Nanobody design against the bacterial UPF0102 protein DEO54_10385

The site on DEO54_10385 poses a mixed chemical problem. Its helices and strands place hydrophobic side chains among acidic and basic ones, so a binder must cover nonpolar surface while leaving polar groups with partners or access to water. All structures and binding effects described here are computed, and none is measured.

Target sequence: MINFGTEAVNLVKVGRREKGSAAEDLALEFLLKRGLVLLERNWRVGHKELDLLMKSTNEATEEQRLHVIEVRSLSEPNLQLPFETVDIKKQRAVISAASAYIYRNQIMYETQFDIVSVLFEKDGNIRIDYLPEAFNPKW

Starting nanobody sequence: QLQLVESGGGLVQAGGSLRLSCTASGSPNEIGWFRQGPGKEREFVAVIIVASGRTYYVDSVKGRFTISRDNAKNTLYLQMNSLKSEDTAVYYCAAVQDTPYTLNDYWGKGTRVTVSS

Predicted starting complex, target first:
């Protein structure tokens, strides 16, 4: 098999996804390609868990942001609505866990809460949709 | 929504040639071919990067297969020469559209290629 390590194409990655990649792995890879830097994965506090914690830096302003990312895994044909928002109870849990992370790590830059939806379609197609700032806390 | 339609599959004797076509309803970032042989997992065959024209092949087809694209017809081709029995497979056209907010992959229904000895 040819090594594409220095010039990986998206289509080759699509082929690899059909070999059982998890939704979180796909979401992480998607966000890394878009310039986000991974801080923590599956970070736990108490009974709560954050899927992905990542950082962005705005190229023009050098502004940094903490991204608290909830990954949604959806499958056809059994899904009613593949892109529904995170319910209020889950939002409160995510905000609470994020507050703990921010305090423990003394994060001084702004925080945003994002959703990445990974849809596994019946024909083997995979669709990833990124919803930045999908919800905002009322601190 | 990108649609992909393959054609050109059939029965051919070993050593023969066949040309597959894939017509796309839009302009993907990458478009290429995968194949699935009997009892095997789907495998990458060849891809073209639309913006640069650069191509990549799996080792087993290098020198025998050529991927190309006709921009005017929005059509992808796979010229398959010196065919072997191990090339017997369903060949799928596949494409990727990649934007800041989405990553979508698309697959054709496939076209069957049978190489007889």
């Amino acid at each position: 098999m040819i090594n594409f390590g220095t010039e990986a194409v998206n289509l080759v990655k699509v082929g690899r996804r059909e070999k059982g990649s998890a939704a979180e792995d796909l979401a992480l890879e998607f966000l890394l390609k878009r310039g986000l830097v991974l801080l923590e994965r599956n970070w736990r506090v108490g009974h709560k868990e954050l899927d992905l914690l990542m950082k962005s830096t705005n190229e023009a302003t050098e502004e940094q942001r903490l991204h608290v990312i909830e990954v949604r895994s959806l499958s056809e044909p059994n899904l009613q609505l593949p892109f529904e928002t995170v319910d209020i109870k889950k939002q409160r849990a995510v905000i609470s866990a994020a507050s703990a992370y921010i305090y423990r790590n003394q994060i001084m830059y702004e925080t945003q809460f994002d959703i990445v939806s990974v849809l596994f379609e019946k024909d083997g197609n995979i669709r990833i949709d990124y919803l930045p700032e999908a919800f905002n806390p009322k601190w | 929504q990108l649609q992909l339609v393959e054609s050109g599959g059939g029965l051919v004797q070993a050593g023969g040639s066949l040309r597959l076509s894939c017509t796309a309803s839009g302009s993907p970032n990458e478009i290429g071919w995968f194949r699935q042989g009997p009892g095997k997992e789907r495998e990458f065959v060849a891809v073209i990067i639309v913006a640069s024209g650069r191509t990549y092949y799996v080792d087993s087809v290098k020198g025998r297969f050529t991927i190309s694209r006709d921009n005017a017809k929005n059509t992808l081709y796979l010229q398959m020469n010196s065919l072997k029995s191990e090339d017997t497979a369903v060949y799928y056209c596949a494409a990727v559209q990649d934007t800041p907010y989405t990553l979508n992959d698309y697959w054709g229904k496939g076209t069957r290629v049978t190489v007889s000895s």

Numbering is sequential along each chain, with no antibody scheme, and mutations are always in the binder. Initially, binder F34, F44, V47 and V96 gather around the helix carrying target L11, while the binder's third hypervariable loop runs along target I126 to Y130. Each step is compared with the parent, the best design up to that point.

Step 1 combines V47L and T102E, and the variant seems, in prediction, to bind less strongly than the parent. Binder V47 rests against target V9 and L11, while T102 only grazes a patch including target D129. Leucine may crowd the helix, or glutamate may repel the aspartate, but the variant has no reliable pose to show either. Neither is kept.

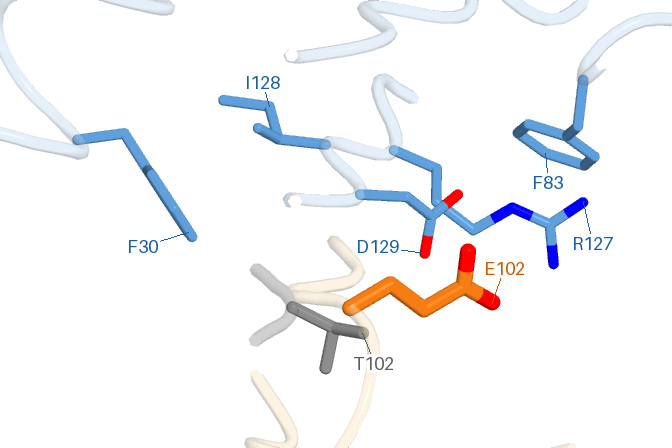
T102E overlaid on the parent's pose near target F30, I128 and D129, with the old side chain gray, the new one orange and target residues blue. Only one of the repeated predictions is pictured each time, with dashes for its possible hydrogen bonds; the text counts only contacts that most of the models share.

Following E30W and A94Y in step 2, the target is predicted to be bound worse than by the parent. Binder E30 hydrogen-bonds to the backbone of target N10 and L11, and A94 just reaches that leucine. Lost hydrogen bonds and added bulk are plausible causes, though the variant cannot be placed with confidence. The parent stays.

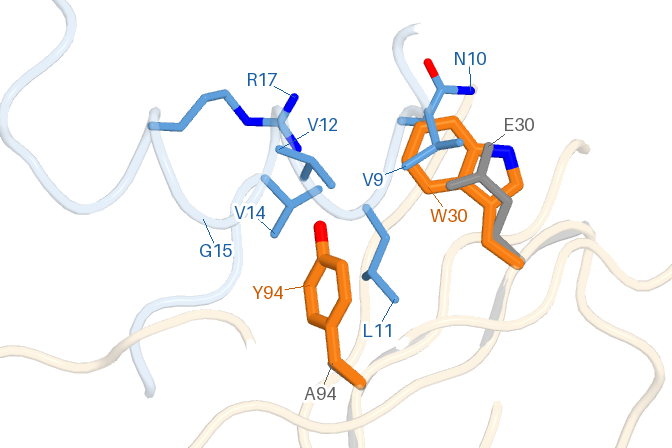
E30W and A94Y overlaid on the parent's pose beside target V9, N10 and L11.

After N104H in step 3, the binder is predicted to bind far tighter. Asparagine simply lies against target R127. Histidine keeps that contact and adds hydrogen bonds to target E121 and R127, probably because its ring can both donate and accept them. H104 is carried forward.

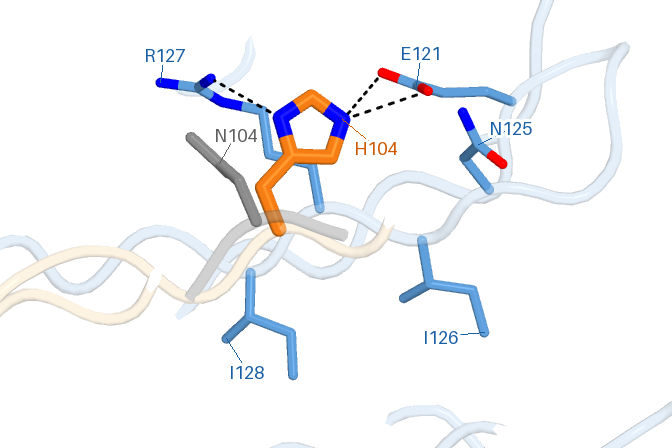
N104H with target E121 and R127.

In step 4, G32K with T102W is expected to weaken the complex greatly. Binder G32 sits at the fringe of target L11, and T102 now contacts target R127 and hydrogen-bonds to D129. Both replacements may be too large, but no dependable pose emerges to separate their effects. Both are dropped.

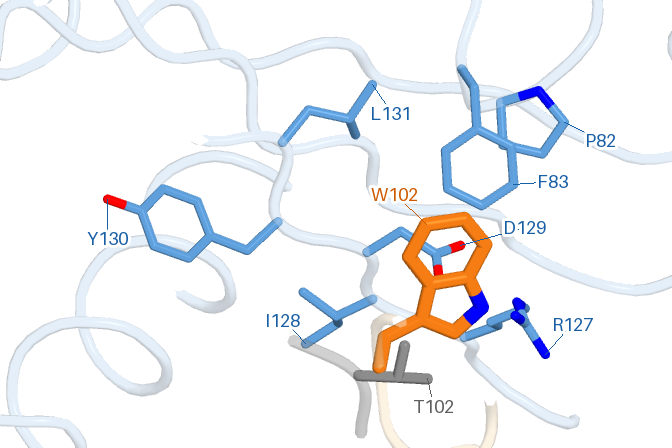
T102W overlaid on the parent's pose near target F83, R127 and D129.

Step 5, I49V with D105Q, strengthens predicted binding by a large margin, and both are kept. Binder residue 49 moves its contact from target V9 to E7. Q105 retains the backbone pairing with target I126 and the packing against V14, but gives up other contacts, including aspartate's salt bridge to target R17. Elsewhere, binder E30 gains a hydrogen bond to target N10 and a salt bridge to K33. A neutral residue may suit the nonpolar surroundings of position 105, although neither mutation is tested alone.

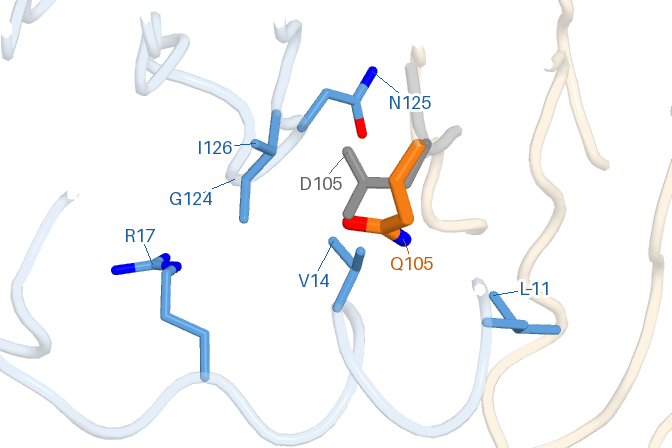
D105Q with target V14, R17 and I126.

Step 6 introduces V49Y and A94W, and the modelled variant appears to bind less strongly than the parent. Binder residue 49 trades target E7 for F4, and residue 94 trades target L11 for A8. The pose shifts, taking binder E30 away from its hydrogen bonds with target N10 and close to the like charge of target E7. The two large rings may be displacing the helix. The parent is retained.

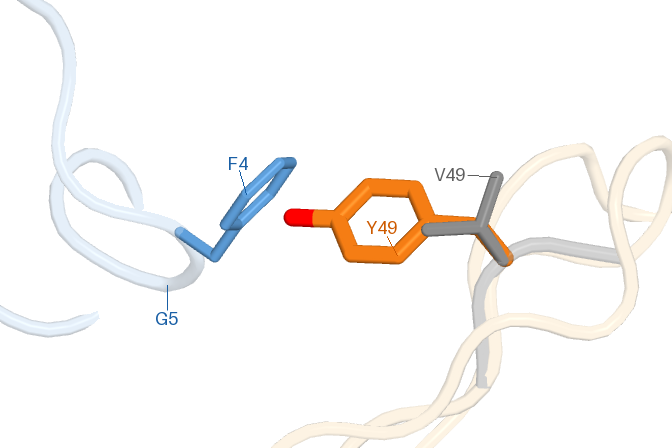
V49Y near target F4 and G5, with the parent overlaid on the new pose.

Following V49R and Y101I in step 7, computed binding is worse than the parent's. Binder R49 forms a salt bridge with target E7. I101 keeps the backbone bond to target Y130 but packs against that residue instead of P132. Binder E30 also loses its bridge to target K33 and a hydrogen bond to N10, so the losses may outweigh the new ion pair. Neither mutation is adopted.

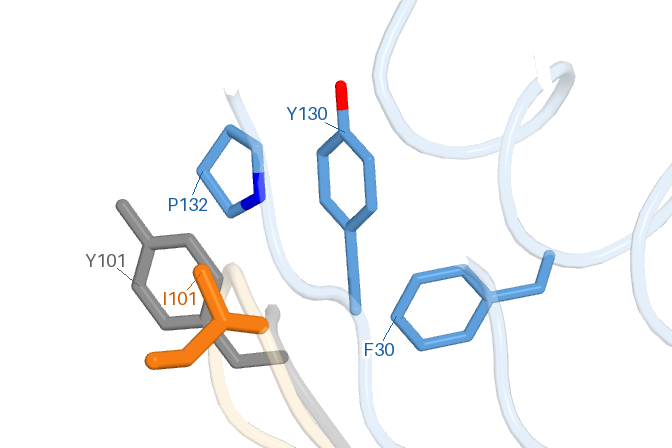
Y101I with target F30, Y130 and P132.

After E30L and T102Y in step 8, the binder is expected to bind far more loosely. Leucine cannot reproduce the polar bonds from binder E30 to target N10, L11 and K33, and it meets target F4 in a shifted pose. Y102 settles against target D129, while binder F34, F44 and V47 lose helix contacts. Removing the carboxylate is a plausible cause, but the tyrosine may contribute. Both are discarded.

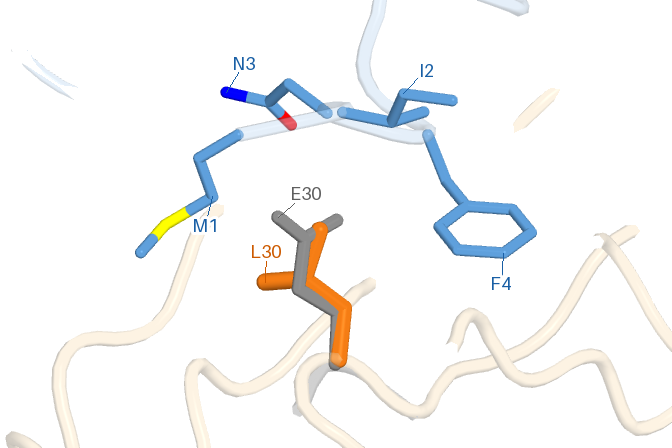
E30L near target M1 to F4, with the parent overlaid on the new pose.

In step 9, T55K is expected to leave the complex about as stable as before. Neither side chain makes a lasting contact with the target, which probably explains the indifference despite some changes in packing elsewhere. T55 stays.

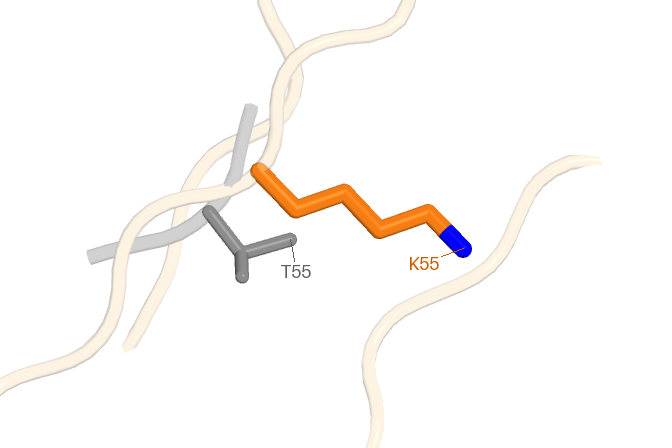
T55K, with no target residue close enough to draw.

Step 10, T99E with Y101L, weakens predicted binding and is not kept. Binder residue 99 still bonds to target R34 through its backbone, and the glutamate gains no salt bridge. L101 preserves the backbone bond to target Y130 and packs against Y130 and P132. These contacts do not readily explain the decline, although this result and step 7 are both compatible with a preference for tyrosine at 101.

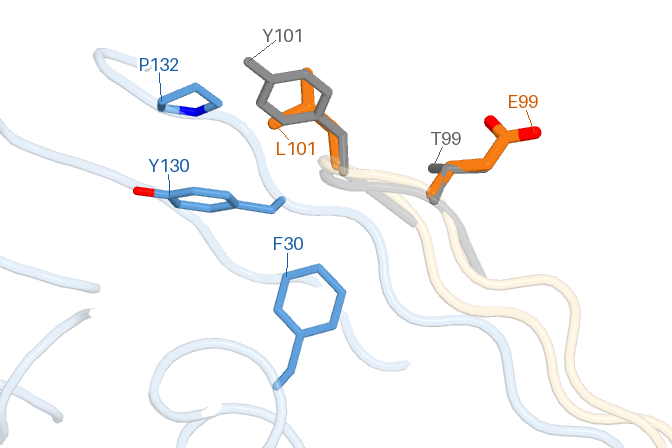
Y101L and T99E with target F30, Y130 and P132.

Step 11 pairs P28T with Q105L, and the modelled variant seems to bind more strongly than the parent. Binder residue 28 has no persistent target contact in either form. L105 keeps the backbone pairing with target I126 and packs against L11 and I126 in place of V14. The pose shifts, moving binder E30 toward target T6 and E7. Leucine's fit between two aliphatic side chains is the likelier explanation, though removing the proline could act indirectly. Both are carried forward.

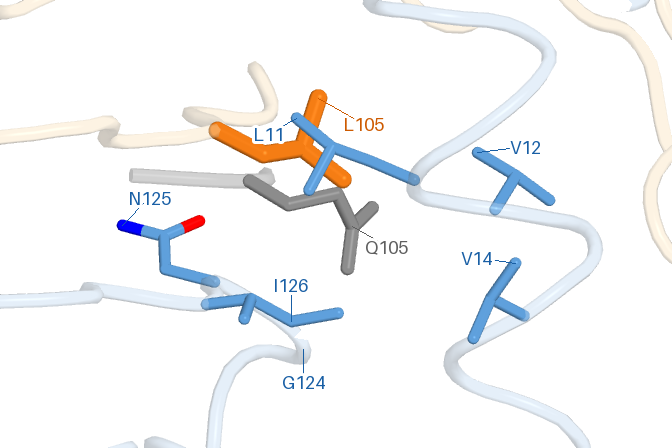
Q105L with target L11, V14 and I126.

Following V49I and Y106R in step 12, the target is predicted to be bound about as well as by the parent. Either residue at 49 only brushes target T6, and R106 skims target E121 and N125 without forming a salt bridge. Both positions look peripheral in this pose, and the parent stands.

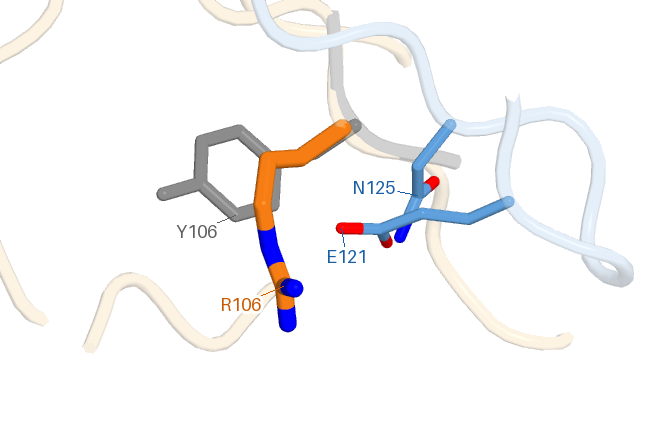
Y106R with target E121 and N125.

After E30F in step 13, predicted binding is far looser, and no trustworthy pose is found. In the parent, binder E30 hydrogen-bonds to the backbone of target E7 and A8, at the start of the helix. A carboxylate suits the exposed amide groups of a first helical turn, and phenylalanine cannot replace those bonds. This single mutation supports the inference that polar bonding here matters, in keeping with steps 2 and 8. E30 is retained.

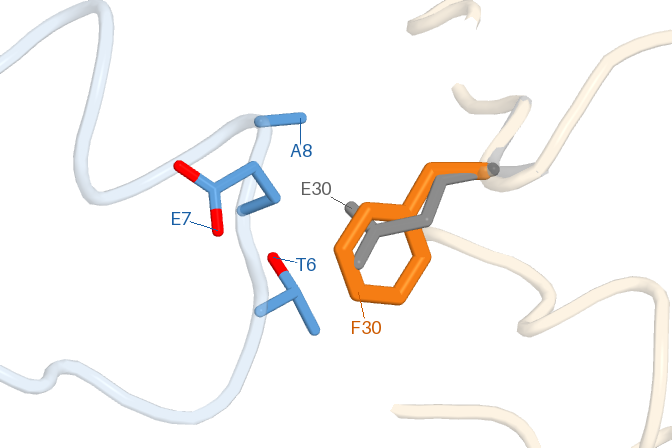
E30F overlaid on the parent's pose beside target T6, E7 and A8.

In step 14, H104L is expected to leave the strength of the complex essentially unchanged. In the current pose, binder H104 leans on target R127 without its earlier hydrogen bonds, and leucine apparently supplies equivalent packing. Histidine stays.

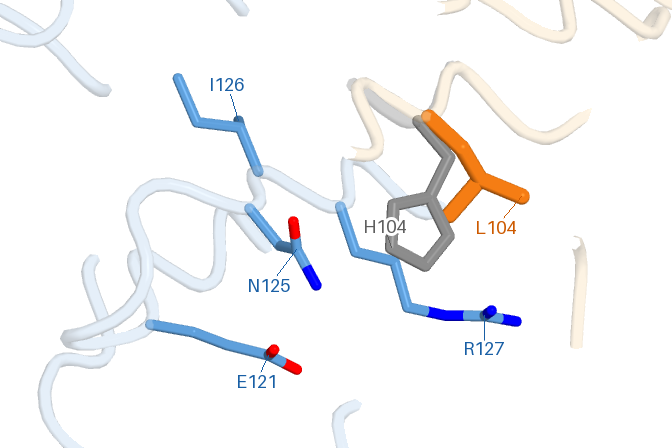
H104L with target E121 and R127.

Step 15, V96I with H104N, leaves predicted binding about the same and is not adopted. Binder I96 keeps contact with target E7 and A8 but loses L11, while N104 still lies against target R127. Unless the two mutations offset each other, histidine's large advantage in step 3 seems to belong to the earlier pose.

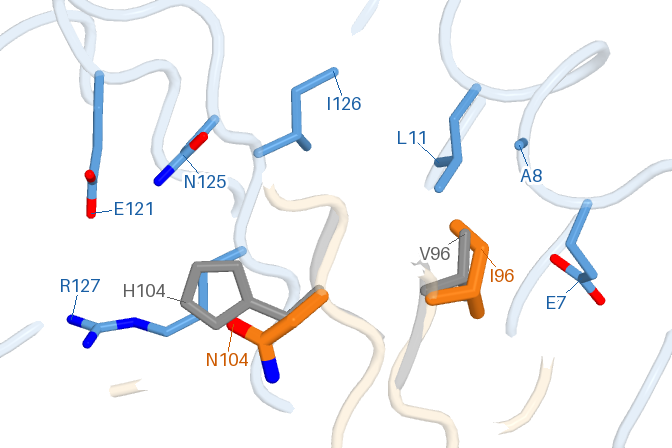
V96I and H104N with target E7, A8, L11 and R127.

The best design overall comes from step 11 and carries P28T, I49V, N104H and D105L. Its interface is modelled with confidence, and it is predicted to bind far better than the starting nanobody.

Final sequence: QLQLVESGGGLVQAGGSLRLSCTASGSTNEIGWFRQGPGKEREFVAVIVVASGRTYYVDSVKGRFTISRDNAKNTLYLQMNSLKSEDTAVYYCAAVQDTPYTLHLYWGKGTRVTVSS

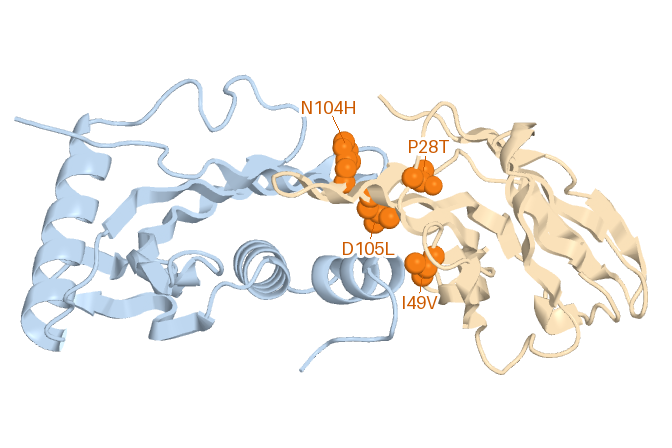
The whole final complex, with the target pale blue, the binder pale orange and side chains that differ from the start as orange spheres.

The predictions favor a binder that holds both the helix and the strand edge. They favor glutamate at binder 30 for the backbone of target E7 and A8, and leucine at 105 between target L11 and I126, though that leucine is tested only alongside P28T. Binder Y101, L103 and L105 pair through their backbones with target Y130, I128 and I126, while hydrophobic F34, F44, V96 and W107 cover the helix. Binder D98 forms salt bridges with target K33 and R34, as binder E41 does with target R16, but neither acid is varied. Position 104 packs against target R127, where histidine, leucine and apparently asparagine all serve in the final pose.

The predictions argue most clearly against hydrophobic replacements for binder E30. On the weaker evidence of paired mutations, they also disfavor large aromatics at 94, aliphatic replacements for Y101, and bulky or acidic replacements for T102. Added positive charge at 55 or 106 brings no evident predicted gain.